Scientist: The target is a PqqD family protein from Bacillus, possibly just one domain of it, and the binder is a nanobody.

Target sequence: MTKYIRNPFVNSRVINNKFYISNHKQGYELNEVSKEIWVLLKNPTSINDITHYIIEEFDGDKDEISKDIEDFIIQLHSKELVDKV

Starting nanobody: QVQLQESGGGLVQSGGSLRLSCAASRNVSSFREIGWYRQAPGNQRELVASILKFNMKLYVDSVKGRFTISRDIAENTVYLQMNSLNPEDTAVYYCKGTLKEGGEIYDYWGKGTQVTVSS

Co-folded model of the target and the binder:
Amino acid sequence: MTKYIRNPFVNSRVINNKFYISNHKQGYELNEVSKEIWVLLKNPTSINDITHYIIEEFDGDKDEISKDIEDFIIQLHSKELVDKV
Amino acid sequence: QVQLQESGGGLVQSGGSLRLSCAASRNVSSFREIGWYRQAPGNQRELVASILKFNMKLYVDSVKGRFTISRDIAENTVYLQMNSLNPEDTAVYYCKGTLKEGGEIYDYWGKGTQVTVSS
Repeated sequence: MTKYIRNPFVNSRVINNKFYISNHKQGYELNEVSKEIWVLLKNPTSINDITHYIIEEFDGDKDEISKDIEDFIIQLHSKELVDKV
Repeated sequence: QVQLQESGGGLVQSGGSLRLSCAASRNVSSFREIGWYRQAPGNQRELVASILKFNMKLYVDSVKGRFTISRDIAENTVYLQMNSLNPEDTAVYYCKGTLKEGGEIYDYWGKGTQVTVSS
């Protein structure tokens, strides 16, 4: 079962009440849902577990959310923000 | 079938501000990624800022702190607020949207809007 975890060299900070992470020469601003996903990835976490947590915490189309989370985590990995474990 | 239409470009003095708009023919929240690229004469087209799923926003270092990307879901529009402009920001700015359908990734580009920053 594939799990994902934050890349340990990604830094975070709060600027003007907004949450930011940075990798190399790019910066990312995270909001409520994306920040929640980032918090979950403090520990090795599977896409299934992330999906179940987000679906229980937030309203929306559950099938759409599930597909979006899978693709989103793959995107984070391709951007070197998270590692496979 | 997907259309992206930029507006808001123009001529502005150094230190000035502009706001670009990208009107989409599809729900802006459905894009895998939607945002802004720019191309100055003699350069490659480069990423400026984009919005990923779950409203995660990406900025390149050269615009971080000066540019703000946002979207209005009701108007199907993505905005780029550009502050503290300098001549190096002069470029054609393009809206780009990426969709993932049926396992395939599709890119859509607008026609671009010129931004010129005079010294």

Where does the nanobody sit?

Colleague: Every structure and outcome here is predicted, with no binding measured. Numbering runs sequentially along each chain, not by an antibody scheme. The target's site spans a strand around Tyr28 and a helical face bearing Asp68, Asp71, Phe72, Gln75 and Lys79. The nanobody's CDR2 pairs with that strand and sets Phe54 and Met56 against hydrophobic side chains, while its Arg32, Lys53 and Lys100 form salt bridges to the aspartates. This design is our first baseline.

Scientist: Verdict on p.Glu33Asp/p.Lys53Arg/p.Phe54Val?

Colleague: Strongly detrimental, by prediction. The variant has no reliable placement on the target. In the baseline, Glu33 hydrogen-bonds to target Gln75, Lys53 pairs with Asp68, and Phe54 nestles among Val33, Ile37, Ile69 and Phe72. Charges are preserved, so altered reach or the lost ring may be responsible.

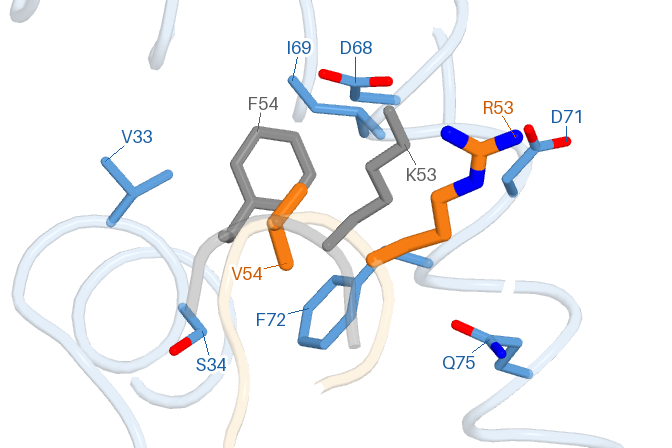
Close-up of p.Lys53Arg/p.Phe54Val near target Val33, Asp68 and Phe72, with old side chains gray, new ones orange and target residues blue. In every panel, a dashed line is a polar contact in that particular model; the description keeps to bonds found in a majority of the models.

Scientist: Does binding get worse or better with p.Arg32Gly/p.Leu52Thr/p.Lys100Leu?

Colleague: Much worse, the prediction says. Arg32 and Lys100 both give up salt bridges to target Asp71, and Thr52 rests on Gln75 instead of Lys79. Leu100 finds Glu70, Asp71 and Ile74, and Lys53 picks up Asp71, but that may not make up for removing two positive charges beside an acidic helix.

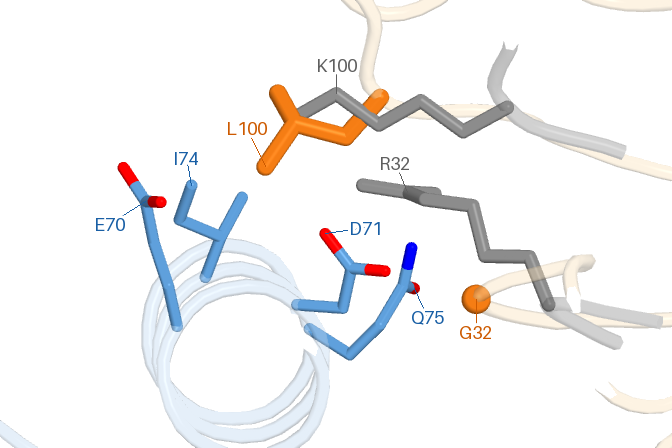
Close-up of p.Arg32Gly/p.Lys100Leu with target Glu70, Asp71, Ile74 and Gln75.

Scientist: Is p.Lys57Arg/p.Tyr59Leu a weaker or stronger partner?

Colleague: Apparently neither, as modelled. Arg57 keeps the backbone hydrogen bond to target Glu29 and adds a salt bridge, while Leu59 loses the backbone bond to Gly27. Gain and loss may cancel, or both may be minor. The baseline stays.

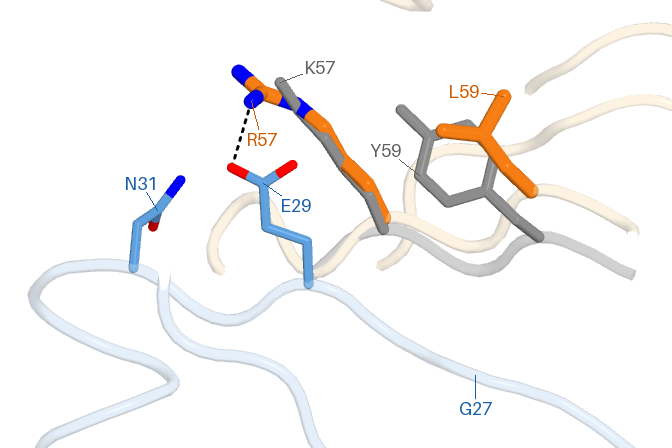
Close-up of p.Lys57Arg/p.Tyr59Leu with target Gly27, Glu29 and Asn31.

Scientist: Verdict on p.Leu52Ile/p.Lys57Arg?

Colleague: Predicted to be detrimental. Arg57 again bridges to target Glu29, but Ile52 contacts Phe72 instead of Lys79, and the nanobody's Glu33 loses its bond to Gln75. Since Arg57 also appears in a neutral variant, suspicion falls on isoleucine, whose branch near the backbone may fit poorly here.

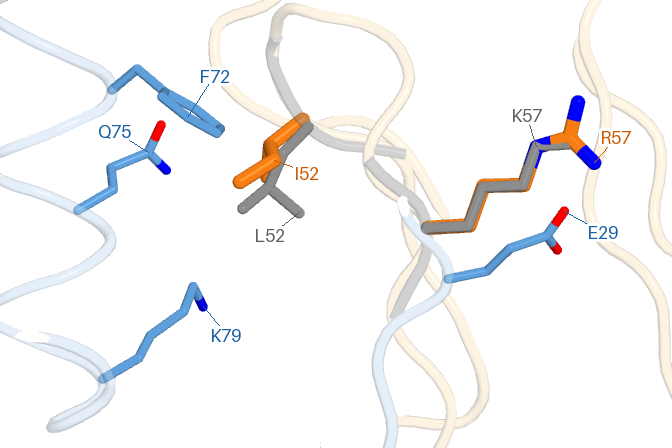
Close-up of p.Leu52Ile/p.Lys57Arg with target Glu29, Phe72, Gln75 and Lys79.

Scientist: Would p.Leu52Ile/p.Asn55Gly bind worse or better?

Colleague: Worse, most likely. The modelled Ile52 again leaves target Lys79, now for Phe72 and Gln75, and the Glu33 bond goes too. Position 55 only grazes Glu29 and Asn31 with either residue. The repeated shift adds to the case against isoleucine, without isolating it.

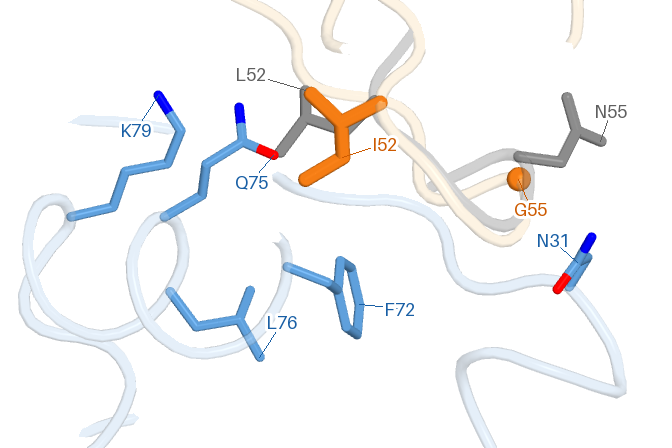
Close-up of p.Leu52Ile/p.Asn55Gly with target Asn31, Phe72, Gln75 and Lys79.

Scientist: Is p.Arg32Asn/p.Leu52Tyr weaker or stronger?

Colleague: Neither, going by the prediction. Asn32 trades the salt bridge to target Asp71 for a backbone hydrogen bond with Gln75. Tyr52 stays against Lys79 and hydrogen-bonds to it, perhaps offsetting that loss and the bonds dropped by the nanobody's Glu33 and Tyr59. Neither mutation is kept.

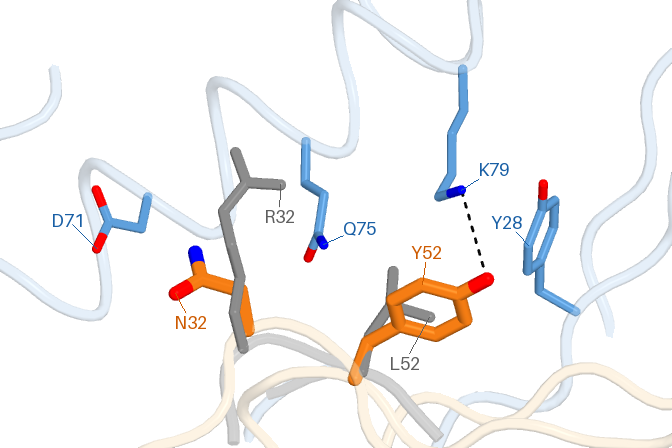
Close-up of p.Arg32Asn/p.Leu52Tyr with target Tyr28, Asp71, Gln75 and Lys79.

Scientist: Verdict on p.Lys53Gln/p.Phe54Asn?

Colleague: Severely detrimental in the model, which offers no trustworthy docked arrangement. Glutamine lacks the charge that pairs with target Asp68, and asparagine is small and polar where the ring meets Ile37, Ile69 and Phe72. A polar amide plausibly suits that oily patch badly.

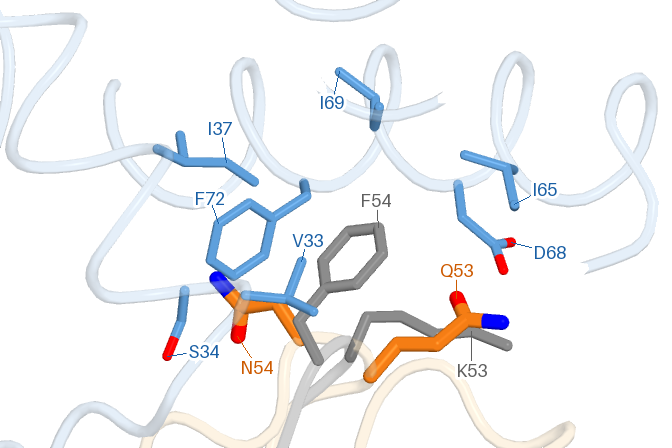
Close-up of p.Lys53Gln/p.Phe54Asn laid onto the baseline's pose, with target Ile37, Asp68, Ile69 and Phe72.

Scientist: Does p.Leu52Ser/p.Leu58Val make binding worse or better?

Colleague: Worse is the expectation. Val58 keeps leucine's contacts with target Gln26 and Tyr28, but Ser52 leaves Lys79 and hardly reaches Phe72. The nanobody's Met56 now touches Lys79, and Glu33 and Tyr59 lose their hydrogen bonds. Serine may be too small for this spot.

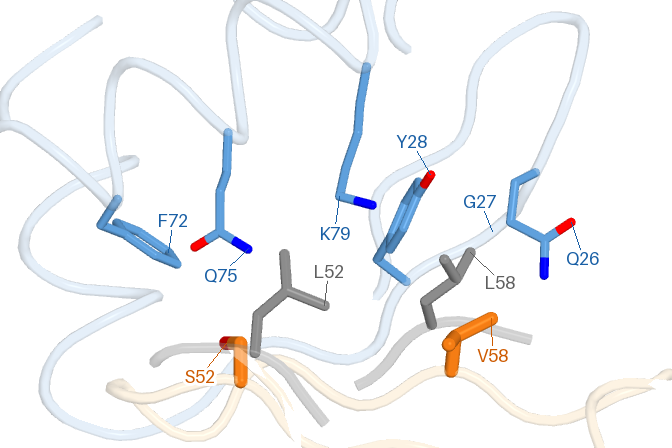
Close-up of p.Leu52Ser/p.Leu58Val with target Gln26, Tyr28, Phe72 and Lys79.

Scientist: Is p.Met56His/p.Lys100Tyr a weaker or stronger partner?

Colleague: Far weaker, it appears, with no dependable complex predicted. The baseline's Met56 lies among target Tyr28, Leu30, Phe72 and Leu76, a hydrophobic pocket that may reject a rigid, polar ring. Tyrosine also cannot reproduce the Lys100 salt bridge to Asp71.

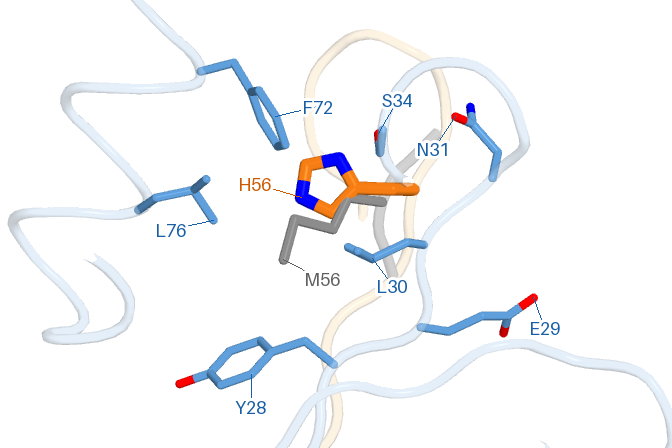
Close-up of p.Met56His with target Tyr28, Leu30, Phe72 and Leu76.

Scientist: Verdict on p.Arg32Leu/p.Lys53Ser?

Colleague: Highly detrimental, as computed. The salt bridges from these positions to target Asp71 and Asp68 disappear. Both new residues hydrogen-bond to Gln75, and Ser53 touches Phe72, but serine offers little nonpolar surface, which may leave the lost charges uncompensated.

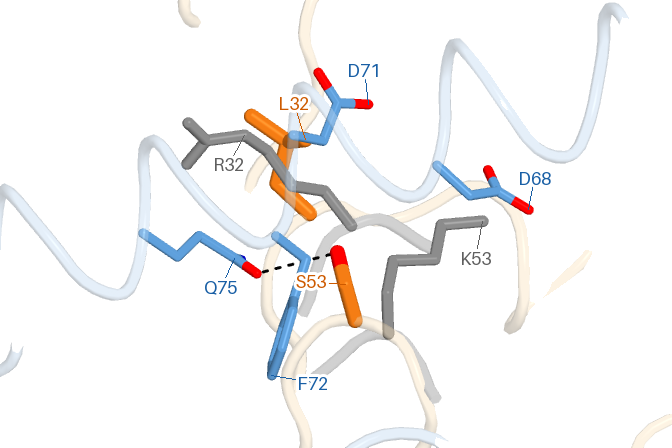
Close-up of p.Arg32Leu/p.Lys53Ser with target Asp68, Asp71, Phe72 and Gln75.

Scientist: Is binding worse or better with p.Lys53Asn/p.Met56Arg?

Colleague: Much worse, most likely, and the model cannot place it with any certainty. Asn53 has no charge for target Asp68, while Arg56 would bring one into the pocket by Leu30 and Phe72. Burying an unpaired charge is usually costly, though either mutation could be responsible.

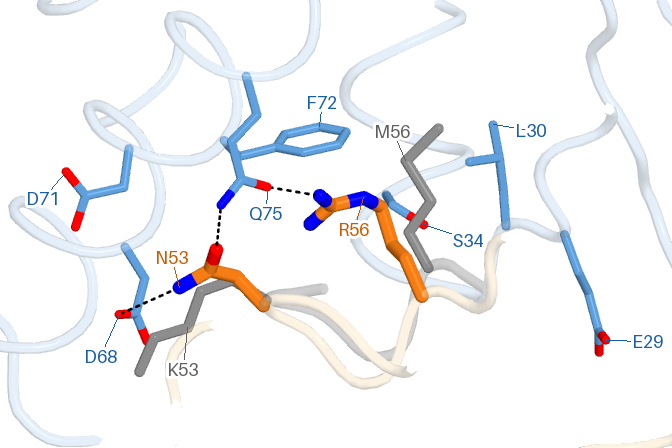
Close-up of p.Lys53Asn/p.Met56Arg with target Leu30, Asp68, Asp71 and Phe72.

Scientist: Is p.Phe54Leu/p.Tyr59His weaker or stronger?

Colleague: Far weaker, by prediction. His59 preserves the backbone bond to target Gly27. Leu54 retains Ile69 and Phe72 but loses Val33, Ile37 and Asp68, and its backbone bond moves from Ser34 to Asn31. The nanobody's Arg32 also lets go of Asp71. In this setting, the smaller side chain may unsettle its neighbours.

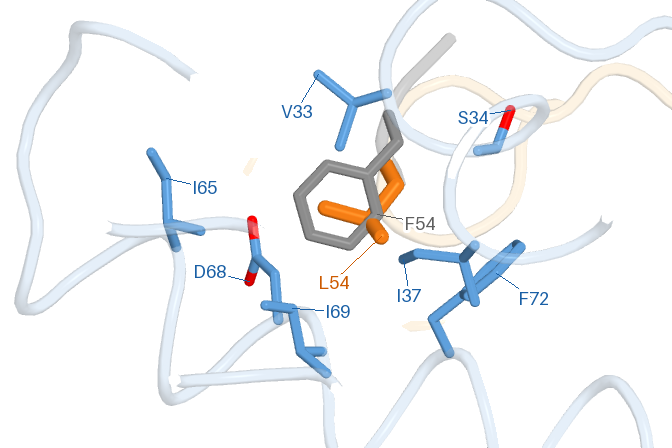
Close-up of p.Phe54Leu with target Val33, Ile37, Ile69 and Phe72.

Scientist: Verdict on p.Lys53Leu/p.Met56Val?

Colleague: Beneficial, the model suggests, so this becomes the baseline. Leu53 abandons the salt bridge to target Asp68, lies against Asp71, Phe72 and Gln75, and makes a backbone bond with Gln75. Val56 keeps Tyr28, Leu30 and Phe72, though not Leu76, and the nanobody's Leu52 gains Tyr28. Nonpolar packing around Phe72 may outweigh an exposed ion pair, but the credit belongs to both mutations together. The Glu33 bond to Gln75 goes here too, so it seems dispensable.

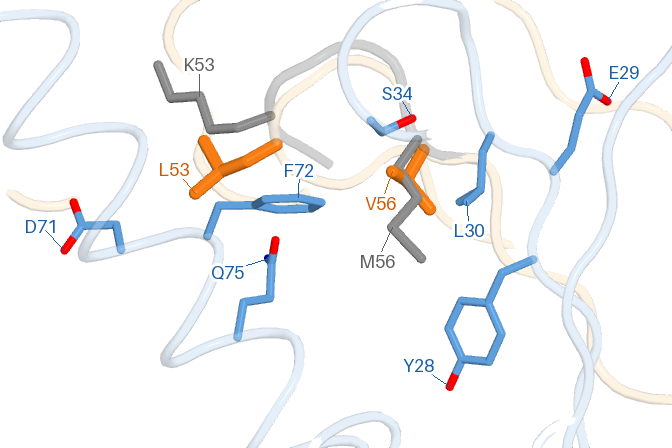
Close-up of p.Lys53Leu/p.Met56Val with target Tyr28, Leu30, Phe72 and Gln75.

Scientist: Does binding get worse or better with p.Arg32Lys/p.Asn55Gly?

Colleague: Better, according to the prediction, and both carry forward. In the baseline, Arg32 holds only a backbone bond to target Gln75. Lys32 keeps it and adds salt bridges to Asp68 and Asp71, plausibly restoring charge pairing. Gly55 remains on the fringe of Glu29 and Asn31, so any contribution might come from backbone flexibility.

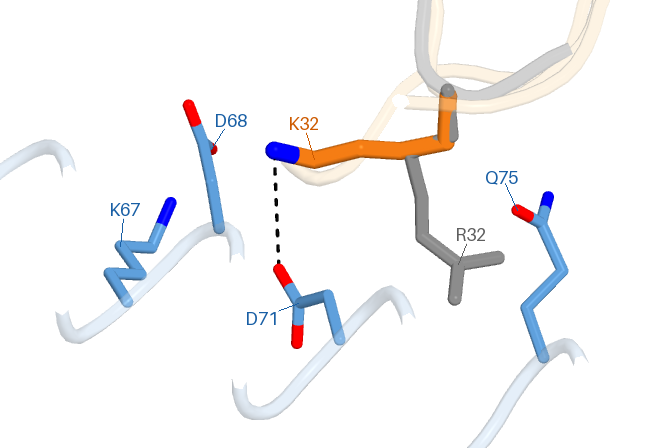
Close-up of p.Arg32Lys with target Asp68, Asp71 and Gln75.

Scientist: Is p.Phe54Tyr/p.Val56Phe a weaker or stronger partner?

Colleague: Much weaker, it appears, as no convincing binding mode is predicted. The baseline's Phe54 contacts target Val33, Asp68, Ile69 and Phe72, with Val56 alongside on Tyr28, Leu30 and Phe72. An added hydroxyl and a second ring may overcrowd that space. The baseline stays.

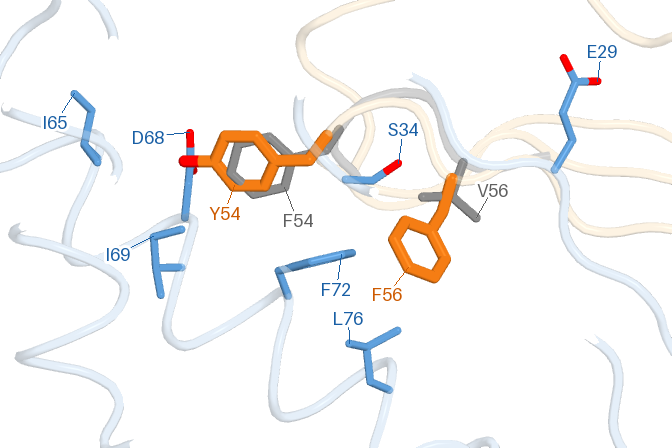
Close-up of p.Phe54Tyr/p.Val56Phe with target Asp68, Ile69, Phe72 and Leu76.

Scientist: Verdict on p.Phe54Leu/p.Gly102Arg/p.Glu104Lys?

Colleague: Predicted to be beneficial, and all three are kept, though the contacts don't explain why. Leu54 keeps the backbone bond to target Asn31 and touches Phe72, but loses Val33, Asp68 and Ile69. The nanobody's Lys32 drops its bridge to Asp71. CDR3 positions 102 and 104 make no stable contact before or after, although their added positive charge might attract the acidic helix from a distance. Leu54 also appears in a much poorer variant, so its effect may depend on the accompanying mutations.

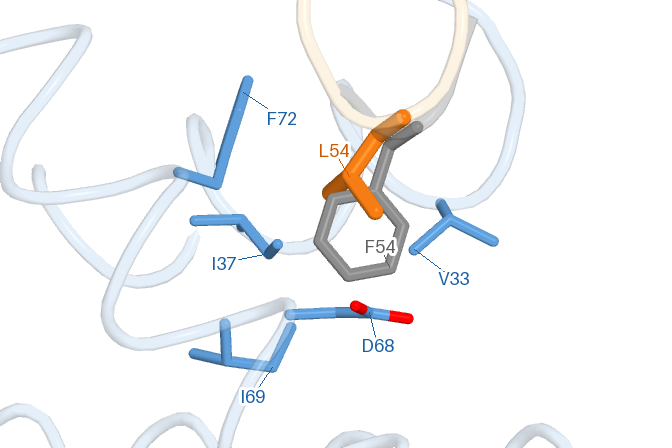
Close-up of p.Phe54Leu with target Val33, Asp68, Ile69 and Phe72.

Scientist: Which design is best overall?

Colleague: That last one, p.Arg32Lys/p.Lys53Leu/p.Phe54Leu/p.Asn55Gly/p.Met56Val/p.Gly102Arg/p.Glu104Lys. It is predicted to bind far better than the start, with a confidently modelled interface.

Its sequence: QVQLQESGGGLVQSGGSLRLSCAASRNVSSFKEIGWYRQAPGNQRELVASILLLGVKLYVDSVKGRFTISRDIAENTVYLQMNSLNPEDTAVYYCKGTLKERGKIYDYWGKGTQVTVSS

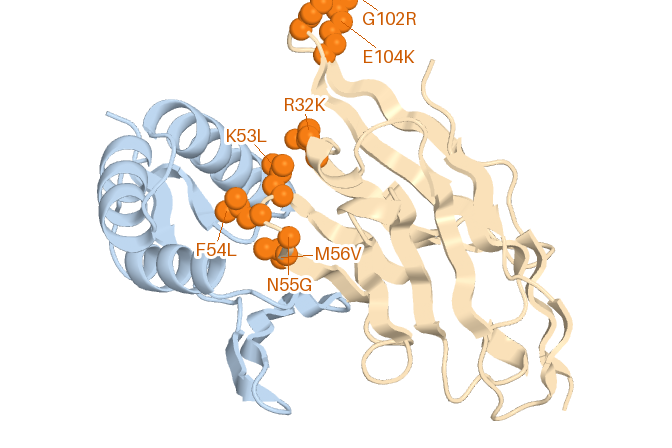
The whole final complex, with the target pale blue, the binder pale orange and side chains that differ from the start as orange spheres.

Scientist: What does this target want from a binder?

Colleague: The predictions favor a hydrophobic CDR2, with leucines at 52, 53 and 54 and a compact valine at 56, covering target Tyr28, Leu30 and Phe72. Position 52 seems to need reach toward Lys79, which leucine and tyrosine provide. Position 54 takes phenylalanine or, in the right context, leucine. Beside them, the binder's Lys57 and Tyr59 pair by backbone with target Glu29 and Gly27, Leu58 rests on Gln26 and Tyr28, and framework Asp61 and Lys64 meet Lys25 and Tyr20.

At the rim, the binder's Lys100 pairs with target Asp71, Glu33 pairs with Lys79, and Lys32 makes a backbone bond with Gln75. Extra positive charge in CDR3 may help.

With the caution that no mutation appears alone, the predictions argue against isoleucine, threonine or serine at 52, small polar residues at 53, valine, asparagine or tyrosine at 54, rings or charges at 56, and removing the positive charge at 100.